User: What surface of the target does the binder cover?

Expert: A mostly helical patch, edged by loops, on a PAS/PAC sensor hybrid histidine kinase from Caballeronia. It mixes hydrophobic side chains with serines and acidic groups. Nothing here rests on measurement: all structures and effects are predicted.

User: Here is the target: MVRVLVVDDEPAIADSLSIILKDAGYEVASAADGRSALAMATEWRPDIILSDLTMPRMGGEELLRRLKRTHALAHVPMIAMSALAPRAGLGFAGFLQKPFSILAMLKLIKKTAS

And the starting minibinder, our first reference: NNEPYKLILIDEDGVETEALVDKPLGPIKPTEDGKSYYIEVDGKRLEFKTKVNAQVFQIFHDYFYALGIKEDREYKVLNIKIIYKKV

A model of the two together, with the target as the first chain:
Amino acid sequence: MVRVLVVDDEPAIADSLSIILKDAGYEVASAADGRSALAMATEWRPDIILSDLTMPRMGGEELLRRLKRTHALAHVPMIAMSALAPRAGLGFAGFLQKPFSILAMLKLIKKTAS
Amino acid sequence: NNEPYKLILIDEDGVETEALVDKPLGPIKPTEDGKSYYIEVDGKRLEFKTKVNAQVFQIFHDYFYALGIKEDREYKVLNIKIIYKKV
Repeated sequence: MVRVLVVDDEPAIADSLSIILKDAGYEVASAADGRSALAMATEWRPDIILSDLTMPRMGGEELLRRLKRTHALAHVPMIAMSALAPRAGLGFAGFLQKPFSILAMLKLIKKTAS
Repeated sequence: NNEPYKLILIDEDGVETEALVDKPLGPIKPTEDGKSYYIEVDGKRLEFKTKVNAQVFQIFHDYFYALGIKEDREYKVLNIKIIYKKV
């Protein structure tokens, strides 16, 4: 079962996406910021990270940078959720521009996990 | 999936609204006074005190409208409850 880590500082959105992803057949964990996400990723070893870019304390761009510097996590693909495209060359595996359709999200996760 | 299903929303105040869903949702719009948000469904306004509550509803609806309801479902997130029933 593919493991998806959902990172969003709005608890209701993270919970809702988690419920949808579980219904779609994924194993899901969530974190409220980049620091918590990095800790969870280290412990739980997700197959994919779906992360908002704008979060307090540690945003999604810094999270990506930290993941890439961590040997066990450097190859975990990370999909960005943002109103604006992330800066070029950062190495996100994909990007969902807000507002995005849930089907587009599911298709991108499936593509990225395969 | 285009098969209709029954939606029951219990809002932040406990007020129940029932709608038949057979078309895609309209967009999230602010109310005329700017204090709340709404989504139109089945000729009715589903009103939410916060944009986050409207977004939560839209996430669930977008997913279930696309895939259809195979069995009754119930979700509670924040202070709203969303119930889907196969007709």

The first design changes binder arginine 73 to lysine, tyrosine 75 to methionine and leucine 78 to isoleucine. Arg73 forms a salt bridge with target Asp23, while Tyr75 rests on target Ile19 and Leu78 on target Ala12. Does binding survive intact?

Expert: No, it is predicted to weaken, so the reference stays. Ile78 still meets Ala12, but Lys73 and Met75 make no lasting contact, and binder Val77 leaves Ala12. These losses may explain the decline, though no single edit can be blamed.

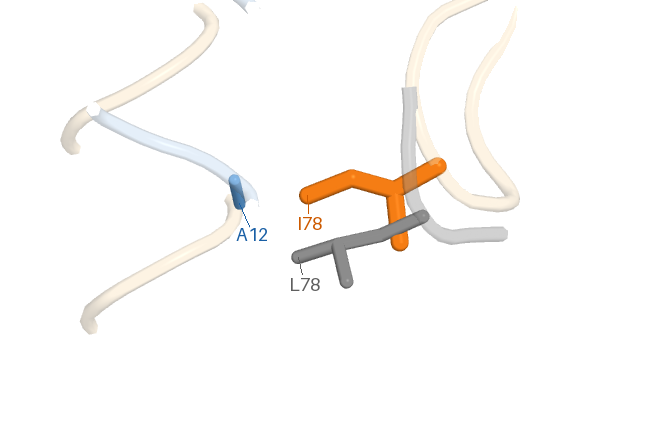
Leucine 78 to isoleucine beside target Ala12, with the old side chain gray, the new one orange and the target blue. Throughout, dashed lines are the polar contacts of just the one model drawn; the text follows the consensus of the predictions, so the two can differ.

User: Take threonine 17 to valine, away from the interface, and valine 52 to threonine, where the valine lies against target Glu10. Does this variant hold onto the target as well as before?

Expert: Yes, about as well in the model, and neither edit is kept. Val17 makes no contact, and Thr52 hydrogen-bonds to Glu10. Threonine is shaped like valine, and its new bond may only repay the cost of shedding water.

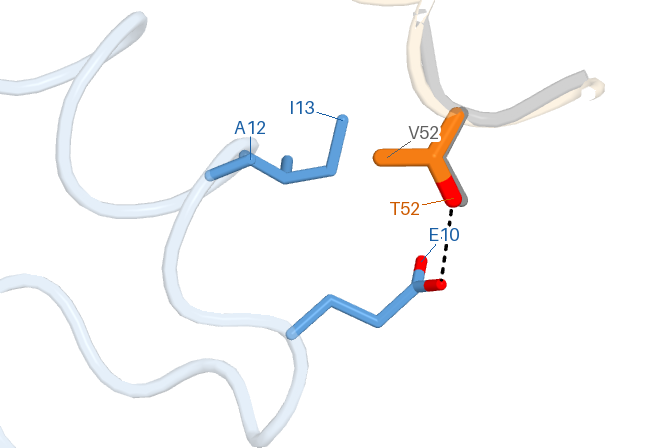
Valine 52 to threonine, with target Glu10, Ala12 and Ile13.

User: Now valine 52 to methionine, isoleucine 59 to leucine and alanine 66 to valine, all in the binder's helix. On the target, Val52 touches Glu10, Ile59 touches Ile13, Ser16, Leu17 and Ile102, and Ala66 touches Leu103. Tell me whether this design gains or loses affinity.

Expert: It loses a great deal of predicted affinity and is dropped. No reliable bound arrangement emerges, so new contacts cannot be read. Longer or differently branched side chains may crowd a closely fitted face.

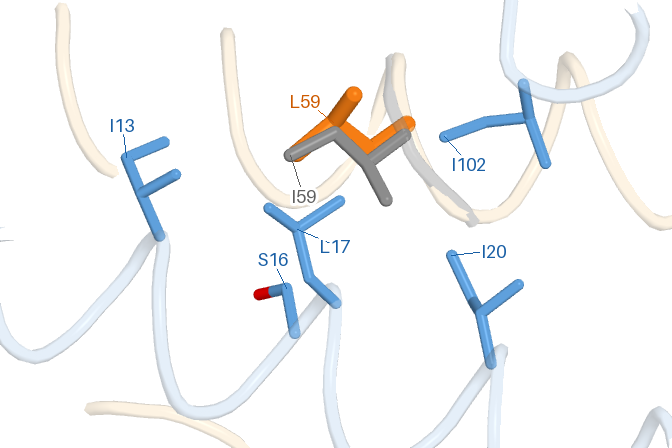
Isoleucine 59 to leucine, with target Ile13, Ser16, Leu17, Ile20 and Ile102.

User: What about aspartate 62 to tryptophan with tyrosine 75 to leucine? Asp62 nestles against target Ile102 and hydrogen-bonds to its backbone, and Tyr75 covers target Ile19. Does binding come through intact?

Expert: No, predicted binding weakens sharply, and the reference stands. The binder's placement becomes uncertain. Tryptophan is bulky and cannot accept a hydrogen bond as aspartate does, while leucine has less reach than tyrosine. Either could be responsible.

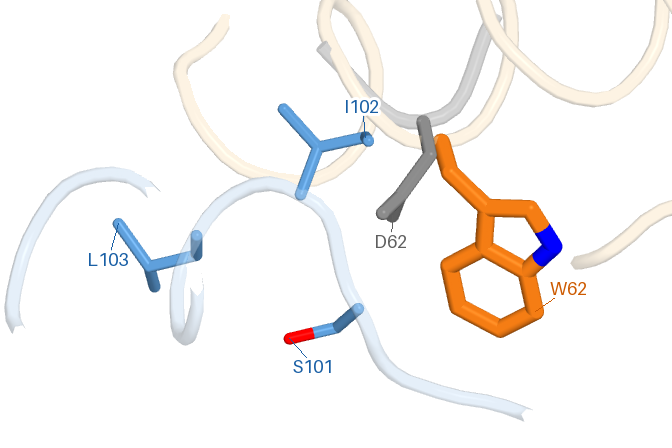
Aspartate 62 to tryptophan, near target Ser101, Ile102 and Leu103.

User: Consider phenylalanine 64 to isoleucine and leucine 67 to methionine. Phe64 grazes target Ile20 and Asp23, and Leu67 has no regular contact. Does this variant hold on as well?

Expert: Yes, and even better by prediction, so it becomes the reference. Ile64 sits clear of the target, while Met67 just brushes target Leu106. The helix may settle more comfortably, but such faint contacts explain little, and the credit belongs to the pair.

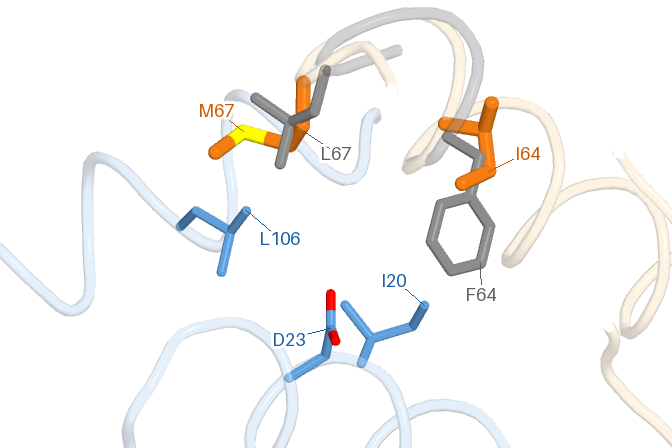
Phenylalanine 64 to isoleucine and leucine 67 to methionine, with target Ile20, Asp23 and Leu106.

User: For valine 52 to isoleucine alone, again at the contact with target Glu10, tell me whether affinity rises or falls.

Expert: Neither; computed affinity is about unchanged, and valine stays. Ile52 leans on Glu10 much as valine does. This spot seems to have room for an extra carbon without rewarding it.

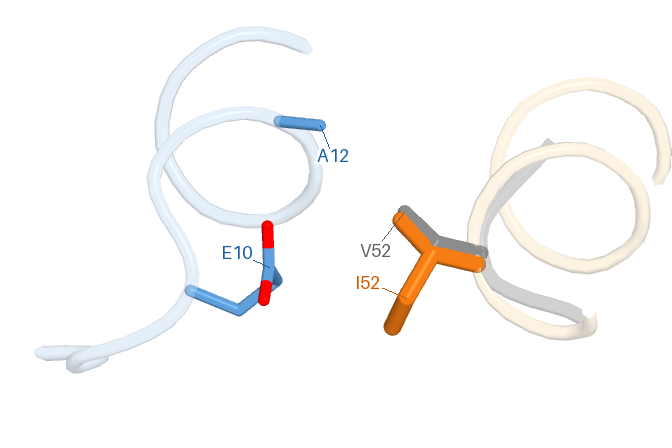
Valine 52 to isoleucine, beside target Glu10 and Ala12.

User: Leucine 78 sits in a binder loop against target Ala12. Does binding survive leucine 78 to glycine?

Expert: Yes, and it is predicted to improve, making this the reference. Gly78 has no stable contact, and binder Ala66 loses its contact with target Leu103, so added packing is not the explanation. Glycine may let the loop adopt a less strained shape.

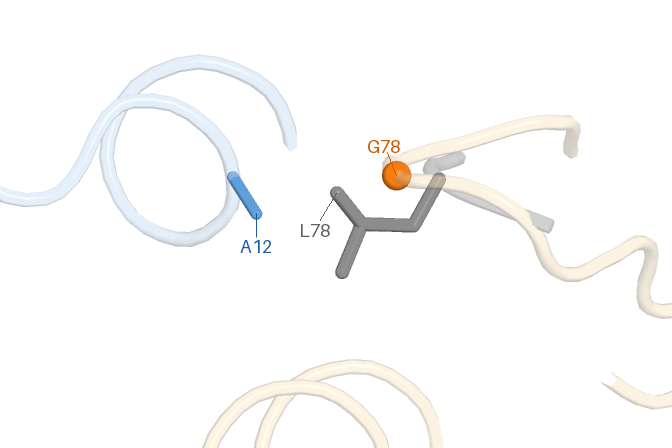
Leucine 78 to glycine, beside target Ala12.

User: Next come valine 56 to methionine, phenylalanine 60 to alanine and tyrosine 63 to asparagine. In the starting complex, Val56 meets target Ala12, and Phe60 covers target Ser16, Ile19 and Ile20. Tyr63 lies against target Ile20, Asp23, Ile102 and Leu106, hydrogen-bonding to Asp23. Does this variant hold on as well as before?

Expert: No, it is expected to hold on far less well and is set aside. The model cannot place it with confidence. Removing both rings probably hollows out the interface, although Met56 could contribute too.

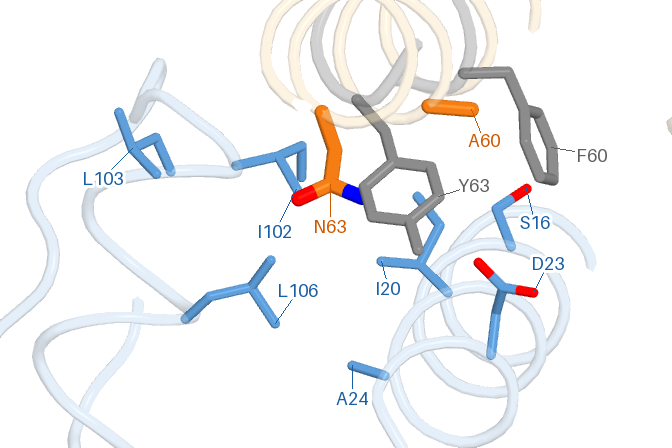
Tyrosine 63 to asparagine and phenylalanine 60 to alanine, laid onto the earlier design's pose, with target residues including Ser16, Ile20, Asp23 and Ile102.

User: Take phenylalanine 60 to aspartate with arginine 73 to glutamine. Phe60 covers target Ser16, Ile19 and Ile20, and Arg73 pairs with target Asp23. Is affinity gained or lost?

Expert: Much predicted affinity is lost, so neither edit stays. Asp60 hydrogen-bonds to Ser16 but abandons the isoleucines, and Gln73 loses Asp23. Other contacts shift: binder Gln55 and Val56 reach target Ile13, while binder Tyr63 leaves target Leu106 and binder Tyr75 leaves Ile19. A charge is probably a poor replacement for a ring on this greasy patch, though the lost salt bridge may also matter.

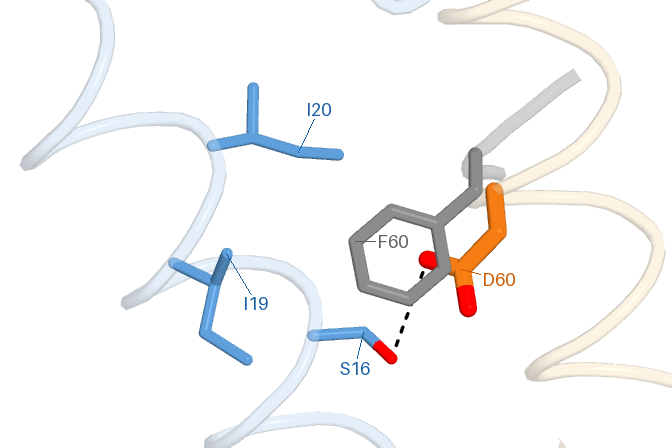
Phenylalanine 60 to aspartate, with target Ser16, Ile19 and Ile20.

User: Neither old residue has a lasting target contact in tyrosine 65 to isoleucine and lysine 76 to aspartate. Does binding survive these edits intact?

Expert: Yes, and it improves in the prediction, giving a new reference. Neither new residue grips the target, so contacts do not account for this. An effect on the binder's own fold or charge balance is possible.

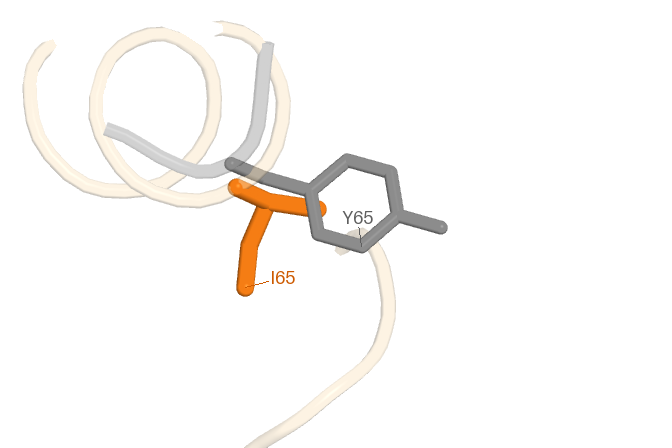
Tyrosine 65 to isoleucine, with no target residue close enough to draw.

User: Lysine 6, in the binder's first strand, is off the interface. Does the lysine 6 to threonine variant hold on as well?

Expert: Yes, just about as well, the model suggests, and lysine stays. Thr6 also makes no contact. Threonine suits strands, but that apparently matters little here.

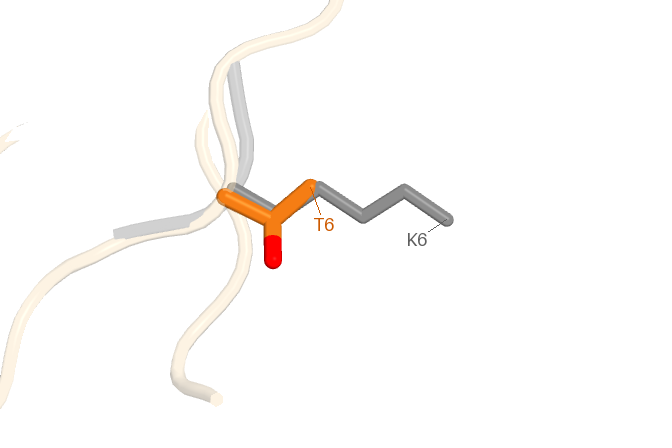
Lysine 6 to threonine, with no target residue near enough to show.

User: Now arginine 73 to lysine alone, at the salt bridge with target Asp23. Tell me whether it gains or loses affinity.

Expert: Neither; predicted affinity is essentially level, and the reference is unchanged. Lys73 keeps the positive charge but only skims Asp23, so a firm bridge seems dispensable. This hints that the first design suffers from its edits at 75 or 78, although the background now differs.

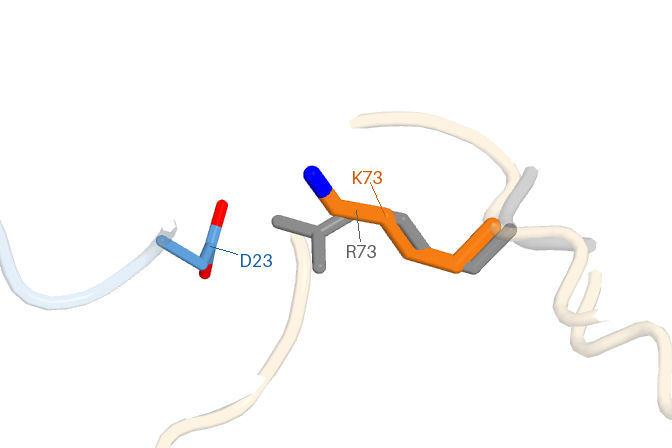
Arginine 73 to lysine, beside target Asp23.

User: Serine 36 to tyrosine and aspartate 72 to proline both alter binder loop residues that stay off the target. Is binding still intact?

Expert: Yes, modelled binding is about the same, and the edits are not adopted. Neither new residue engages the target, and the loops seem to accommodate the added bulk and stiffness.

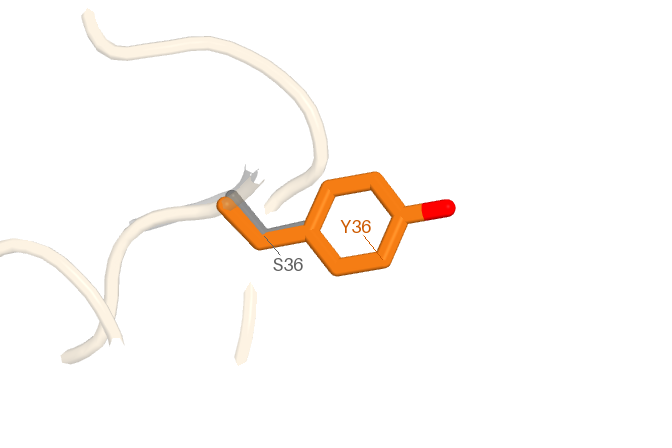
Serine 36 to tyrosine, with no target residue within drawing range.

User: Consider valine 15 to asparagine, glutamine 55 to glutamate and lysine 85 to glutamate. Only Gln55 reaches the target, lightly touching Ile13. Does this variant hold on as well as before?

Expert: Yes, and even better by prediction, so it is the new reference. Glu55 still grazes Ile13, and the other new residues make no contact. Elsewhere, binder Val77 settles against target Asp15 and Ser16, and the backbone of binder Gly78 hydrogen-bonds to Asp15. Binder Ile59 leaves target Ile13, Ser16 and Leu17. The binder seems to reseat itself favorably, though which edit causes this is unknown.

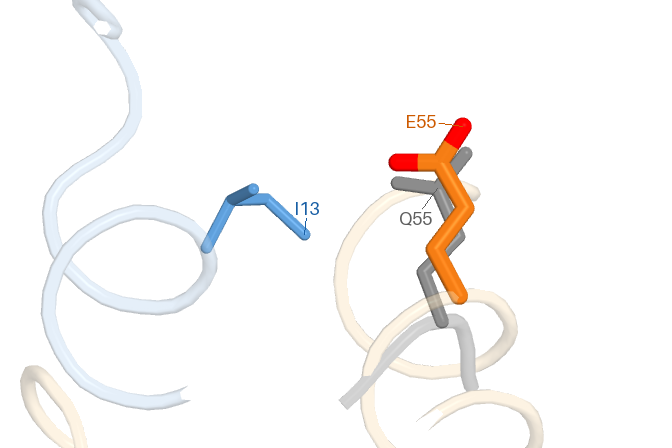
Glutamine 55 to glutamate, beside target Ile13.

User: Take valine 56 to threonine and phenylalanine 60 to asparagine. Val56 rests on target Ala12, and Phe60 now on target Ser16. Does affinity go up or down?

Expert: Predicted affinity falls steeply, and the reference stays. No trustworthy complex emerges. Both edits make the helix's contact face more polar, probably weakening its packing. Every design lacking Phe60 fares badly, but each carries another edit too.

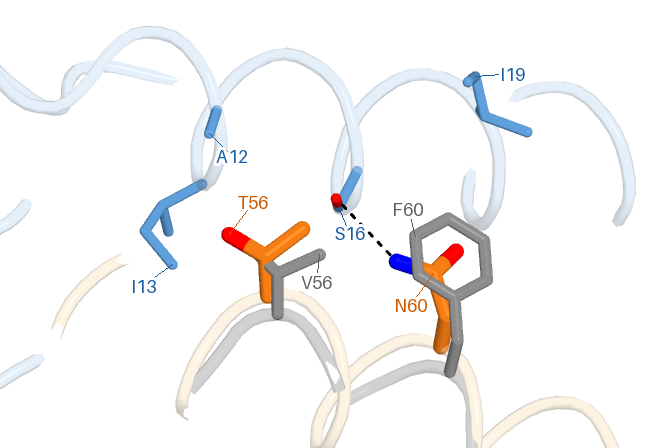
Valine 56 to threonine and phenylalanine 60 to asparagine, with target Ala12, Ile13, Ser16 and Ile19.

User: Aspartate 76 lightly brushes target Ile19 in the reference. Does binding survive aspartate 76 to phenylalanine?

Expert: No, it is predicted to weaken greatly, so aspartate stays. Phe76 finds no steady partner. Binder Ile59 regains target Ile13, Ser16 and Leu17, but binder Val52, Ala66 and Tyr75 lose target Ile13, Leu103 and Ile19, respectively. Both lysine and aspartate do better in their own backgrounds, so a large hydrophobic ring here may disturb how the strand sits.

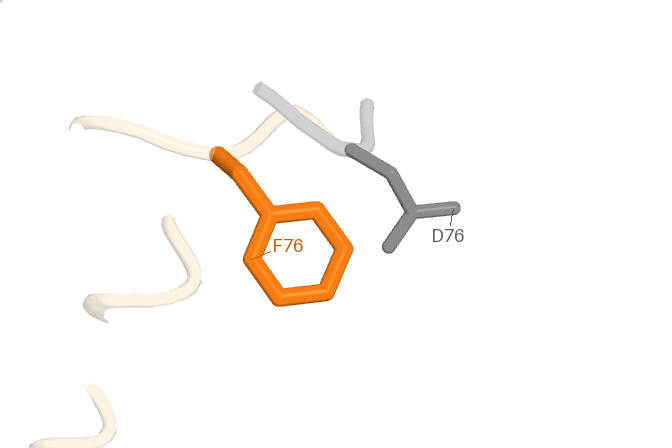
Aspartate 76 to phenylalanine, with the old binder laid onto the new pose and no target residue close enough to draw.

User: Which design is best overall?

Expert: The current reference, predicted to bind far better than the start, with a confidently modelled interface. It carries Asn15, Glu55, Ile64, Ile65, Met67, Asp76, Gly78 and Glu85.

Its sequence is: NNEPYKLILIDEDGNETEALVDKPLGPIKPTEDGKSYYIEVDGKRLEFKTKVNAEVFQIFHDYIIAMGIKEDREYDVGNIKIIYEKV

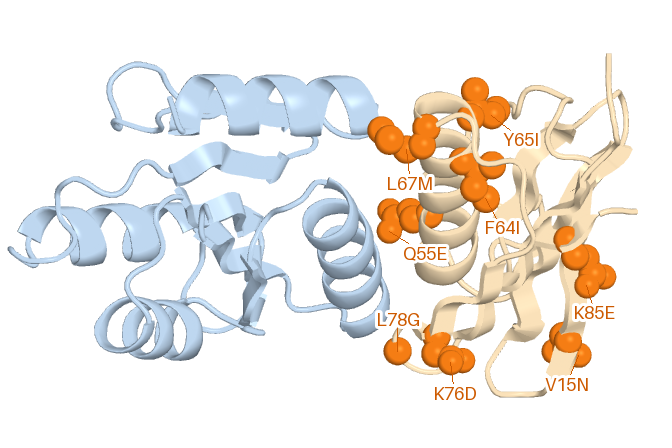
The whole final complex, with the target pale blue, the binder pale orange and side chains that differ from the start as orange spheres.

User: What does this target want from a binder?

Expert: The predictions favor keeping the helix's contact face: a branched residue at 52 by target Glu10 and Ile13, valine at 56 on target Ala12, phenylalanine at 60 over target Ser16, and a small alanine at 66 against target Leu103. Binder Asp62 hydrogen-bonds to the backbone of target Ile102, while binder Tyr63 covers target Ile20 and Ile102 and bonds to target Asp23.

Beside the helix, they favor binder Tyr75 on target Ile19, a polar residue at 76, Val77 against target Asp15 and Ser16, and glycine at 78, whose backbone bonds to Asp15. Arginine or lysine serves at 73.

They disfavor phenylalanine at 76 and, judging from combined edits only, adding bulk to the contact face or replacing the rings at 60, 63 and 75. The predicted gains all come from edits at the rim or away from the target, with the central residues preserved.